Replacements in a minibinder against an HTH tetR-type domain-containing protein

The target is an HTH tetR-type domain-containing protein from Pseudomonadota.

Target sequence: MARTRSENYDDIQNGILTVACELFARQSYMRASIAELADACRLSRGALYHYFQSKEAILFAILDAHVRRMIADVEDAIAAETDTLAQFRAAIRAIVELNARSPNEQRLILNDMAFLSEAEQTSIKSLERQIVDIISELLIRLDKQRKIAKRTKTVYTMMLFGILNFSHTWFDPARGLSPTEFADTIVDLFLYGFTSPAAGGGE

Starting binder sequence: GQLFFFLIPLLSPEDRALYESIEKIYNDNIEERRRKEAAGDDDGIEALMATIEELRFILFALEGIFFAKLVANH

Folding the sequences together gives this model.
Amino acid sequence: MARTRSENYDDIQNGILTVACELFARQSYMRASIAELADACRLSRGALYHYFQSKEAILFAILDAHVRRMIADVEDAIAAETDTLAQFRAAIRAIVELNARSPNEQRLILNDMAFLSEAEQTSIKSLERQIVDIISELLIRLDKQRKIAKRTKTVYTMMLFGILNFSHTWFDPARGLSPTEFADTIVDLFLYGFTSPAAGGGE
Amino acid sequence: GQLFFFLIPLLSPEDRALYESIEKIYNDNIEERRRKEAAGDDDGIEALMATIEELRFILFALEGIFFAKLVANH
């Protein structure tokens, strides 16, 4: 009996987000209704509106939380390492592992951003920029020979995210490579290529 | 798709204008869908949703084409 109103409110709010994320990913955001969501949450529509003003507000909360979690996971992974290559590898692992355990959130952020207001989209894009900047800075620090021109820095980073983001369409962590092994393979391919000699031992 | 917005400033003026014109049409249809949902108006909704999906595929194709052009030009 010791829970506060704030703790109960947050628990219900998070429960709504979990149910909504699954529903939107399964049915598409456009096709899911507030009535269906209220039924899935076992709430009246009035009770649901107590927590969220609109379906759009729910979508924003899902995407905002997902990107903020990714930033936190990437920053924590980097903080655990001191070597730049180890930091880069840890950052890519953190991204792949979060997306592997959050496939519905990844699907929504890749496909349904357009349904947010301009202000909400700008907010999510600002958070995504933090992740891009973190990865881009690690790449620049790894590029000791200055092979990446300033003009192409963004392109290199976007190629890496292209691989990471497209994997949700085909990568099954239950079949073959673990998320960690997949992340390590992506890093090795990106940094060293396929036909390069197996460099350095000591992985 | 996600993060393509970082590449838009790098496009040629012609490519950017084309992308942004299609994007505007897409966003206008999204706003119309939002308006119909708020009003409970189901008239023409399936055709509207089909148009939105088609425009998303067109944007996806343009994103791929323009990304390839940027890579080739670096």
């Amino acid at each position: 009996m010791a829970r506060t109103r704030s703790e109960n409110y947050d628990d219900i709010q998070n429960g709504i987000l979990t149910v909504a994320c699954e529903l939107f990913a399964r049915q598409s955001y456009m096709r899911a209704s507030i009535a269906e969501l209220a039924d899935a949450c076992r709430l009246s529509r009035g009770a649901l509106y107590h927590y969220f003003q609109s379906k759009e507000a729910i979508l924003f909360a899902i995407l905002d939380a997902h990107v903020r979690r990714m930033i936190a996971d990437v920053e924590d992974a980097i903080a655990a390492e001191t070597d730049t290559l180890a930091q880069f590898r840890a950052a890519i692992r953190a991204i792949v592992e979060l997306n592997a355990r959050s496939p519905n959130e990844q699907r929504l952020i890749l496909n349904d951003m357009a349904f947010l207001s301009e202000a909400e989209q700008t907010s999510i894009k600002s958070l995504e920029r933090q992740i891009v900047d973190i990865i881009s800075e690690l790449l620049i620090r790894l590029d000791k020979q200055r092979k990446i021109a300033k003009r192409t820095k963004t392109v290199y980073t976007m190629m890496l995210f292209g691989i990471l983001n497209f994997s949700h369409t085909w990568f099954d962590p239950a079949r073959g490579l673990s998320p960690t092994e997949f992340a390590d393979t992506i890093v090795d391919l990106f940094l060293y290529g396929f036909t390069s000699p197996a460099a350095g031992g000591g992985e | 798709g996600q993060l393509f917005f970082f590449l838009i400033p790098l496009l040629s003026p012609e490519d950017r204008a084309l992308y942004e014109s299609i994007e505007k049409i897409y966003n206008d249809n999204i706003e119309e869908r939002r308006r119909k949902e708020a009003a409970g108006d189901d008239d023409g909704i399936e055709a509207l949703m089909a148009t939105i999906e088609e425009l998303r595929f067109i944007l996806f194709a343009l994103e791929g084409i323009f990304f390839a052009k940027l890579v080739a030009n670096h």

All structures and changes in binding described here are computational predictions, and none has been confirmed by measurement.

The first design carries F67S in binder helix 3, where Phe67 rests against target Met158 and Met159. In the presence of F67S, predicted binding appears diminished, and Phe67 stays. The variant cannot be placed reliably on the target, so no contacts are available to explain the loss.

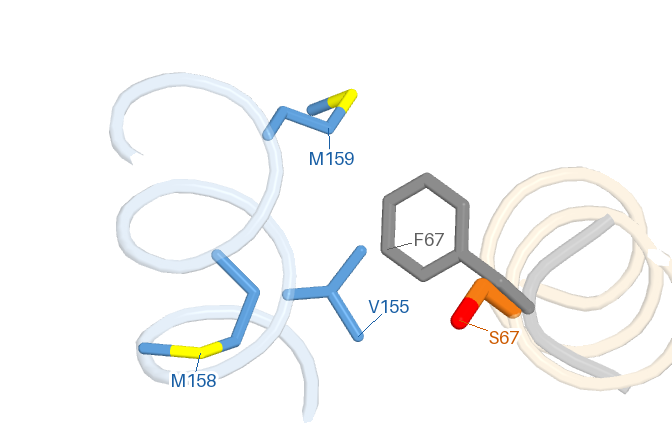
F67S laid onto the earlier design's pose, with the old side chain gray, the new one orange and target Val155, Met158 and Met159 blue. In every panel, a dashed line is a polar contact in that particular model; the discussion ignores those that don't recur across predictions.

L10Y replaces a helix 1 leucine that only grazes target Thr154. Relative to the starting design, it is predicted to favor complex formation, and it is carried forward. Tyr10 lies against target Thr154 and Val155 and hydrogen-bonds to the backbone of Arg151, while binder Phe67 gains contact with target Gly162. The ring probably covers surface that leucine hardly reaches.

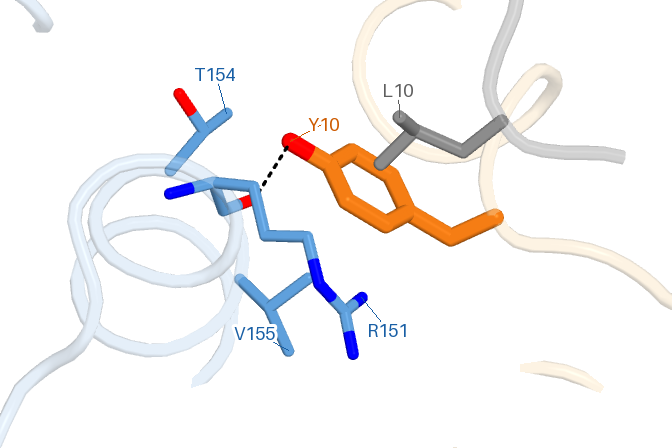
L10Y with target Arg151, Thr154 and Val155.

R33I alters helix 2, where Arg33 touches target Met30, hydrogen-bonds to its backbone and sits near the like charge of Lys55. Predicted binding after R33I is worse than that of the best design so far. No dependable binding geometry emerges. The short, branched isoleucine may be unable to replace arginine's contacts, even though it removes the repulsion.

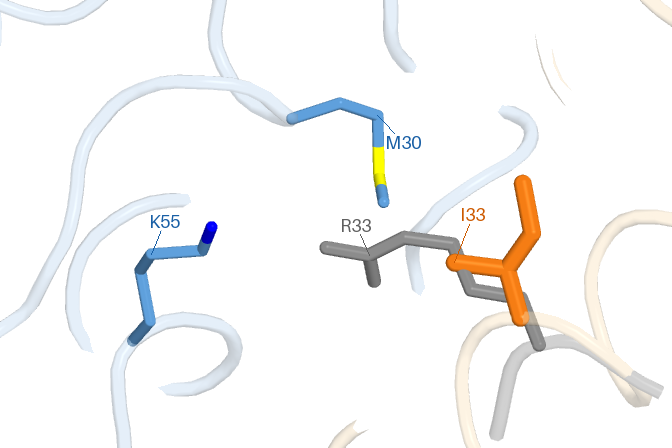
R33I with target Met30 and Lys55.

F67Y adds a hydroxyl to the binder ring that contacts target Met158, Met159 and Gly162. The modelled hold on the target is far looser, and the replacement is dropped. The variant's position is uncertain, but there may be no room for a hydroxyl at the ring's tip.

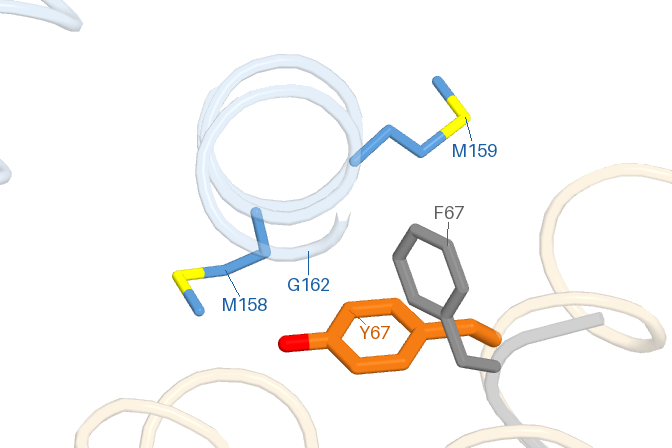
F67Y with target Met158, Met159 and Gly162.

R34K replaces a helix 2 arginine that hydrogen-bonds to the backbone of target Phe115. With R34K present, predicted binding appears greatly enhanced, and the replacement is kept. Lys34 retains that hydrogen bond and adds a salt bridge to target Glu56, while binder Glu37 pairs with target Lys55. These charge pairs seem to outweigh the contacts lost by binder Gln2, Tyr10 and Arg33 with target Leu110, Arg151 and Met30, respectively.

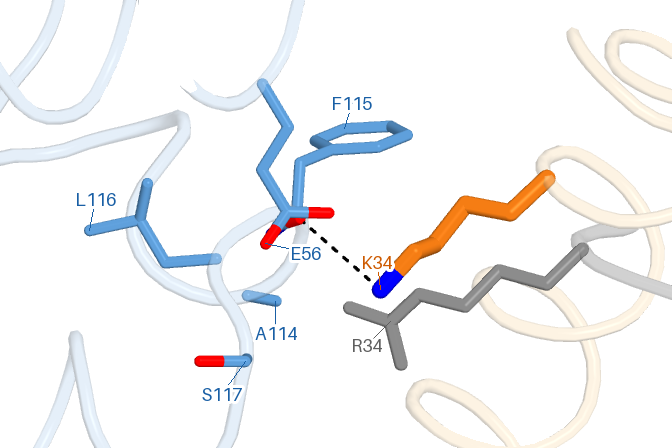
R34K with target Glu56 and Ala114 through Ser117.

L3Y lies in the binder's N-terminal loop, where Leu3 meets target Glu128, Val132, Met158 and Phe161. Relative to the best design so far, it seems to favor complex formation in the prediction, and it is carried forward. Tyr3 contacts target Glu128, Val132 and Phe161. Nearby, binder Gln2 settles against target Glu128 and hydrogen-bonds through its backbone to Asn165, and binder Phe6 reaches target Lys125. The larger ring may seat this whole segment better.

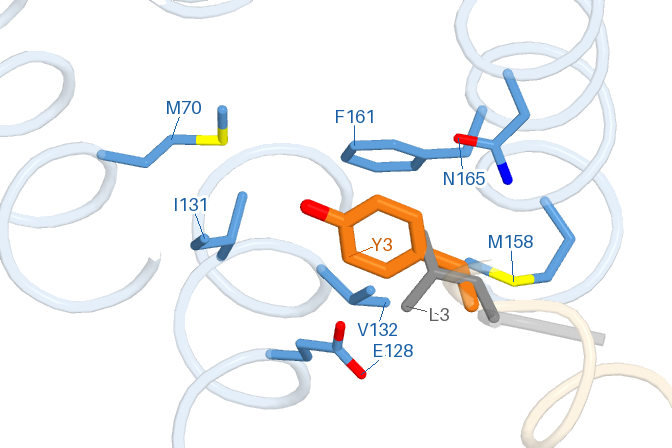
L3Y with target Glu128, Val132, Met158, Phe161 and Asn165.

F67N puts a small amide in place of the binder ring, which now touches target Met159 and Gly162. Computed binding is on par with that of the best design so far, and Phe67 is retained. Asn67 only brushes target Met158, Met159 and Gly162. The ring thus appears dispensable in this design, and the contacts do not explain why serine fares worse in the starting one.

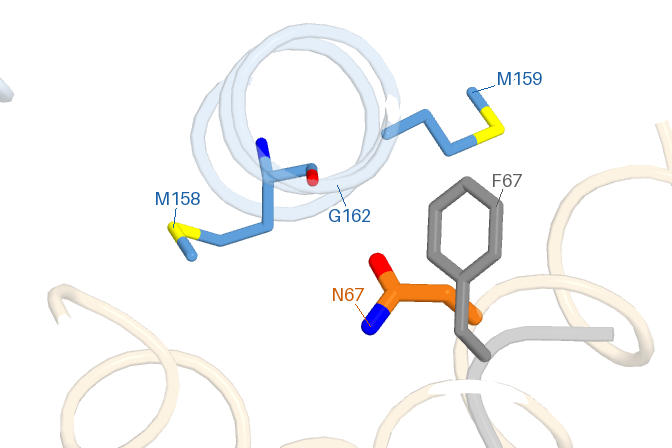
F67N with target Met158, Met159 and Gly162.

V71M lengthens a helix 3 side chain that touches target Met159. The predicted hold is neither tighter nor looser, so Val71 stays. Met71 reaches target Ile163 as well as Met159, while binder Phe67 trades target Met159 for Phe166. Hydrophobic contact seems to be rearranged without net benefit.

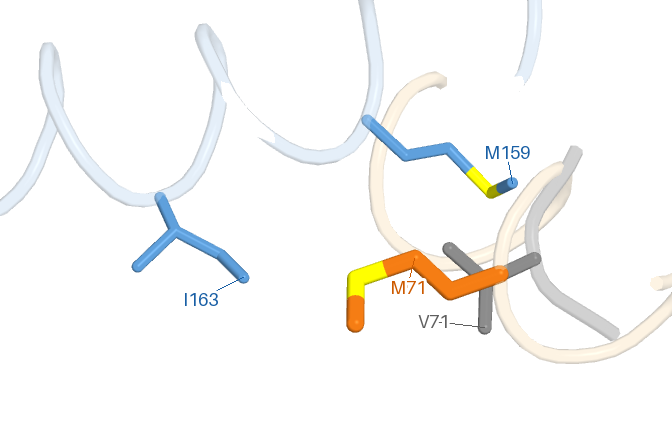
V71M with target Met159 and Ile163.

G64P replaces a helix 3 glycine in marginal contact with target Phe166. In its presence, modelled binding appears unaffected, and it is not adopted. Pro64 sits against that phenylalanine, but the backbone of binder Gln2 loses its hydrogen bond to target Asn165. The two effects may cancel.

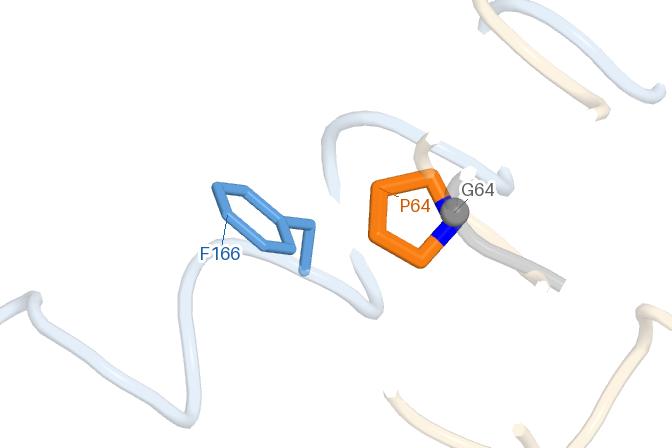
G64P with target Phe166.

Y10E exchanges the binder ring lying on target Thr154 and Val155 for an acidic side chain. Relative to the best design so far, it is predicted to disfavor complex formation. Glu10 makes no lasting target contact, probably because a carboxylate is poorly suited to covering this partly nonpolar patch. Binder Phe6 also loses target Lys125, and binder Phe67 exchanges target Gly162 for Met158.

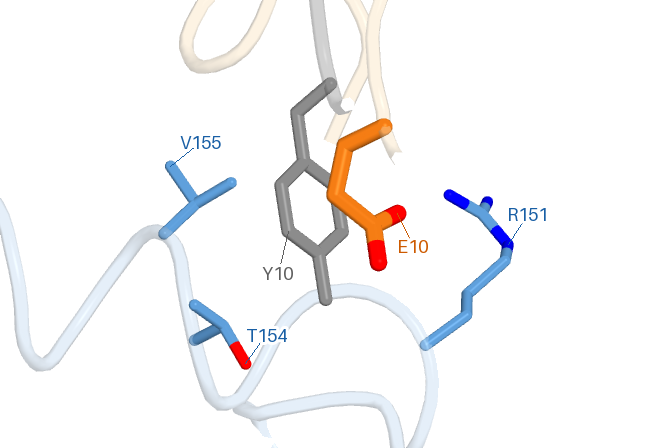
Y10E with target Arg151, Thr154 and Val155.

I30M changes the helix 2 isoleucine nestled against target Ala114 and Phe115. Predicted binding after I30M is far worse than that of the best design so far. No reliable complex is obtained. Flexible, unbranched methionine may lack the compact shape this site needs.

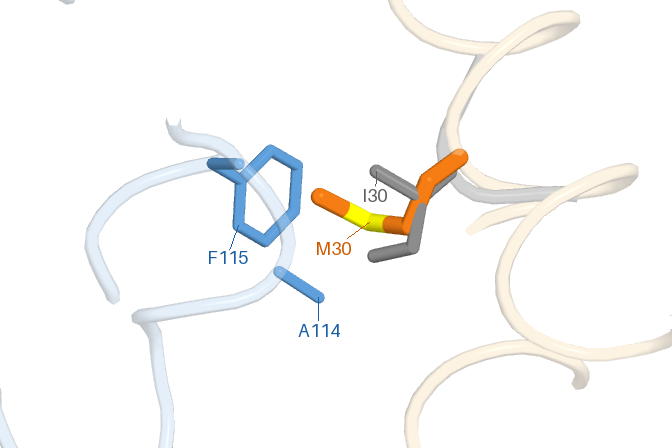
I30M laid onto the earlier design's pose, with target Ala114 and Phe115.

F67R introduces a positive charge where binder Phe67 meets target Met159 and Gly162. The computed hold on the target is looser, and Phe67 again stays. Arg67 keeps only the Gly162 contact, while binder Leu7 gains target Val155 and binder Phe6 loses target Lys125. A long, charged side chain is probably costly on this nonpolar surface.

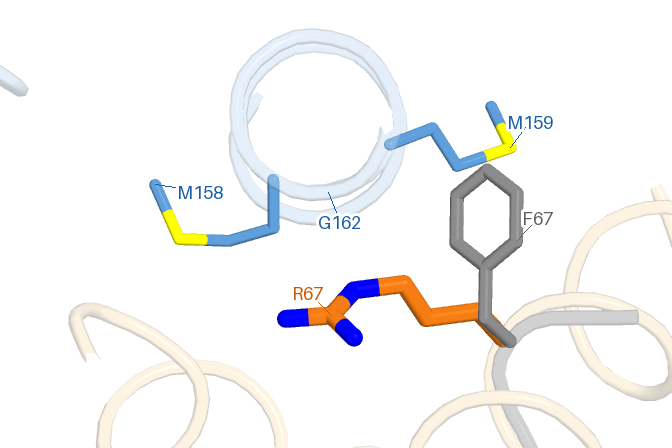
F67R with target Met158, Met159 and Gly162.

I30L swaps binder Ile30, on target Ala114 and Phe115, for its isomer. In the presence of I30L, predicted binding appears greatly diminished. As with methionine, the binder cannot be positioned with confidence. Since both replacements are hydrophobic, the site likely depends on isoleucine's shape, with its branch next to the backbone.

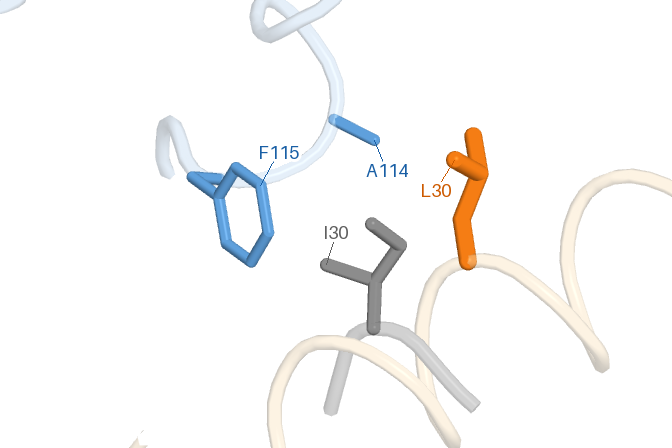
I30L with target Ala114 and Phe115.

K34Y removes the binder lysine that pairs with target Glu56, leans on Phe115 and hydrogen-bonds to its backbone. Relative to the best design so far, it is predicted to disfavor complex formation strongly. The new contacts are uncertain, but tyrosine cannot form the salt bridge, and its bulk may fit poorly.

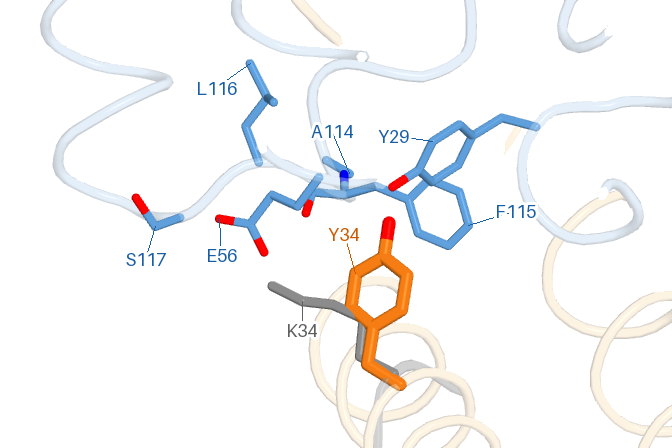
K34Y laid onto the earlier design's pose, with target Tyr29, Glu56 and Phe115.

R33F places a ring where binder Arg33 contacts target Met30 and bonds to its backbone, close to Lys55. Modelled binding after R33F is better than that of the best design so far, and the replacement is kept. Phe33 gives up the hydrogen bond but spans target Met30 and Phe115, and binder Arg56 loses a salt bridge to target Asp112. Isoleucine also removes the like charge, albeit in an earlier design, so the benefit probably owes much to the ring's reach and broad surface.

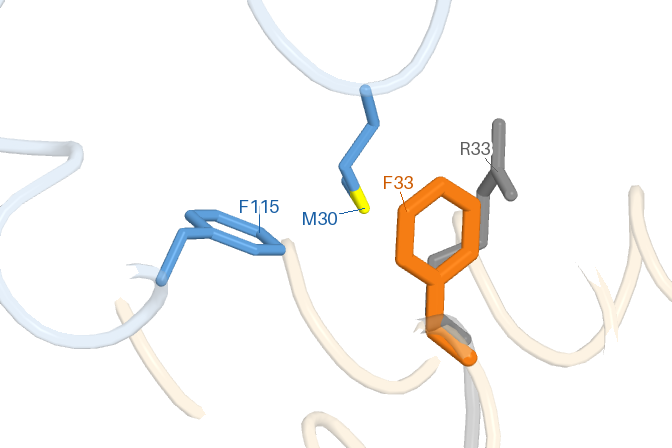
R33F with target Met30 and Phe115.

Y10H substitutes a smaller ring for binder Tyr10, which now hydrogen-bonds to target Thr154 and covers both it and Val155. The expected hold is neither tighter nor looser, and Tyr10 stays. His10 touches both residues without the hydrogen bond, suggesting that coverage by a ring matters more than that bond.

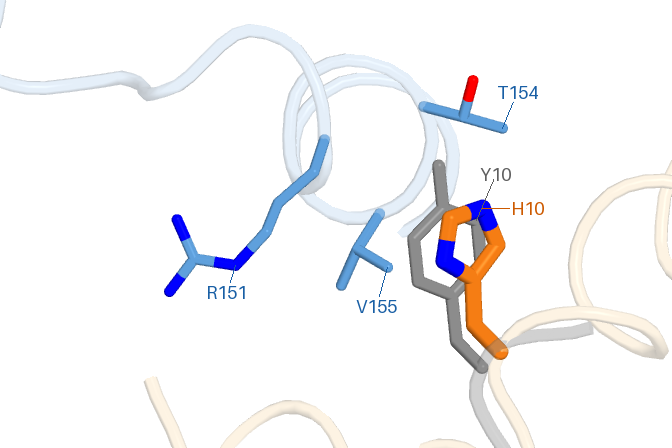
Y10H with target Arg151, Thr154 and Val155.

The best design overall carries L3Y+L10Y+R33F+R34K. Its interface is modelled with confidence, and its predicted binding is far better than that of the starting design.

Final binder sequence: GQYFFFLIPYLSPEDRALYESIEKIYNDNIEEFKRKEAAGDDDGIEALMATIEELRFILFALEGIFFAKLVANH

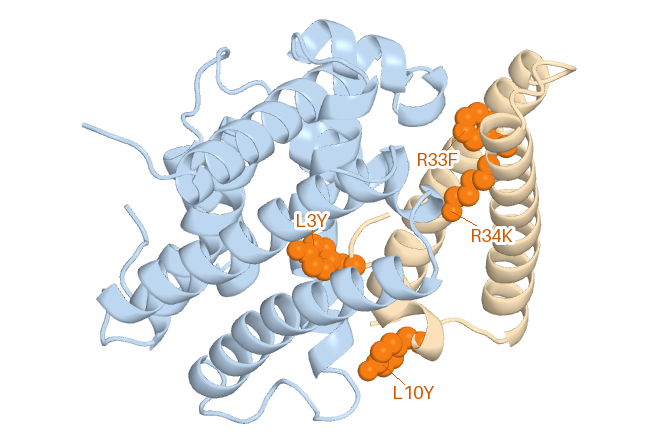
The final complex, with the target pale blue, the binder pale orange and side chains that differ from the start as orange spheres.

Against this target, the predictions favor aromatic rings near the binder's N terminus: tyrosine at position 3 against target Val132 and Phe161, and tyrosine or histidine at position 10 over target Thr154 and Val155. In helix 2, they favor isoleucine at 30 on target Ala114 and Phe115, phenylalanine at 33 across target Met30 and Phe115, and lysine at 34 paired with target Glu56. The final model also pairs binder Glu37 with target Lys55 and binder Glu46 and Glu53 with target Arg31, although these positions are untested.

In helix 3, phenylalanine at 67 suits the surface around target Met159 and Gly162, though asparagine is tolerated, and the larger side chains tried at 64 and 71 bring no predicted gain. The predictions argue against glutamate at binder position 10, methionine or leucine at 30, isoleucine at 33, tyrosine at 34, and serine, tyrosine or arginine at 67. Even conservative replacements call for care, since R34K, I30L and F67Y each shift predicted binding sharply.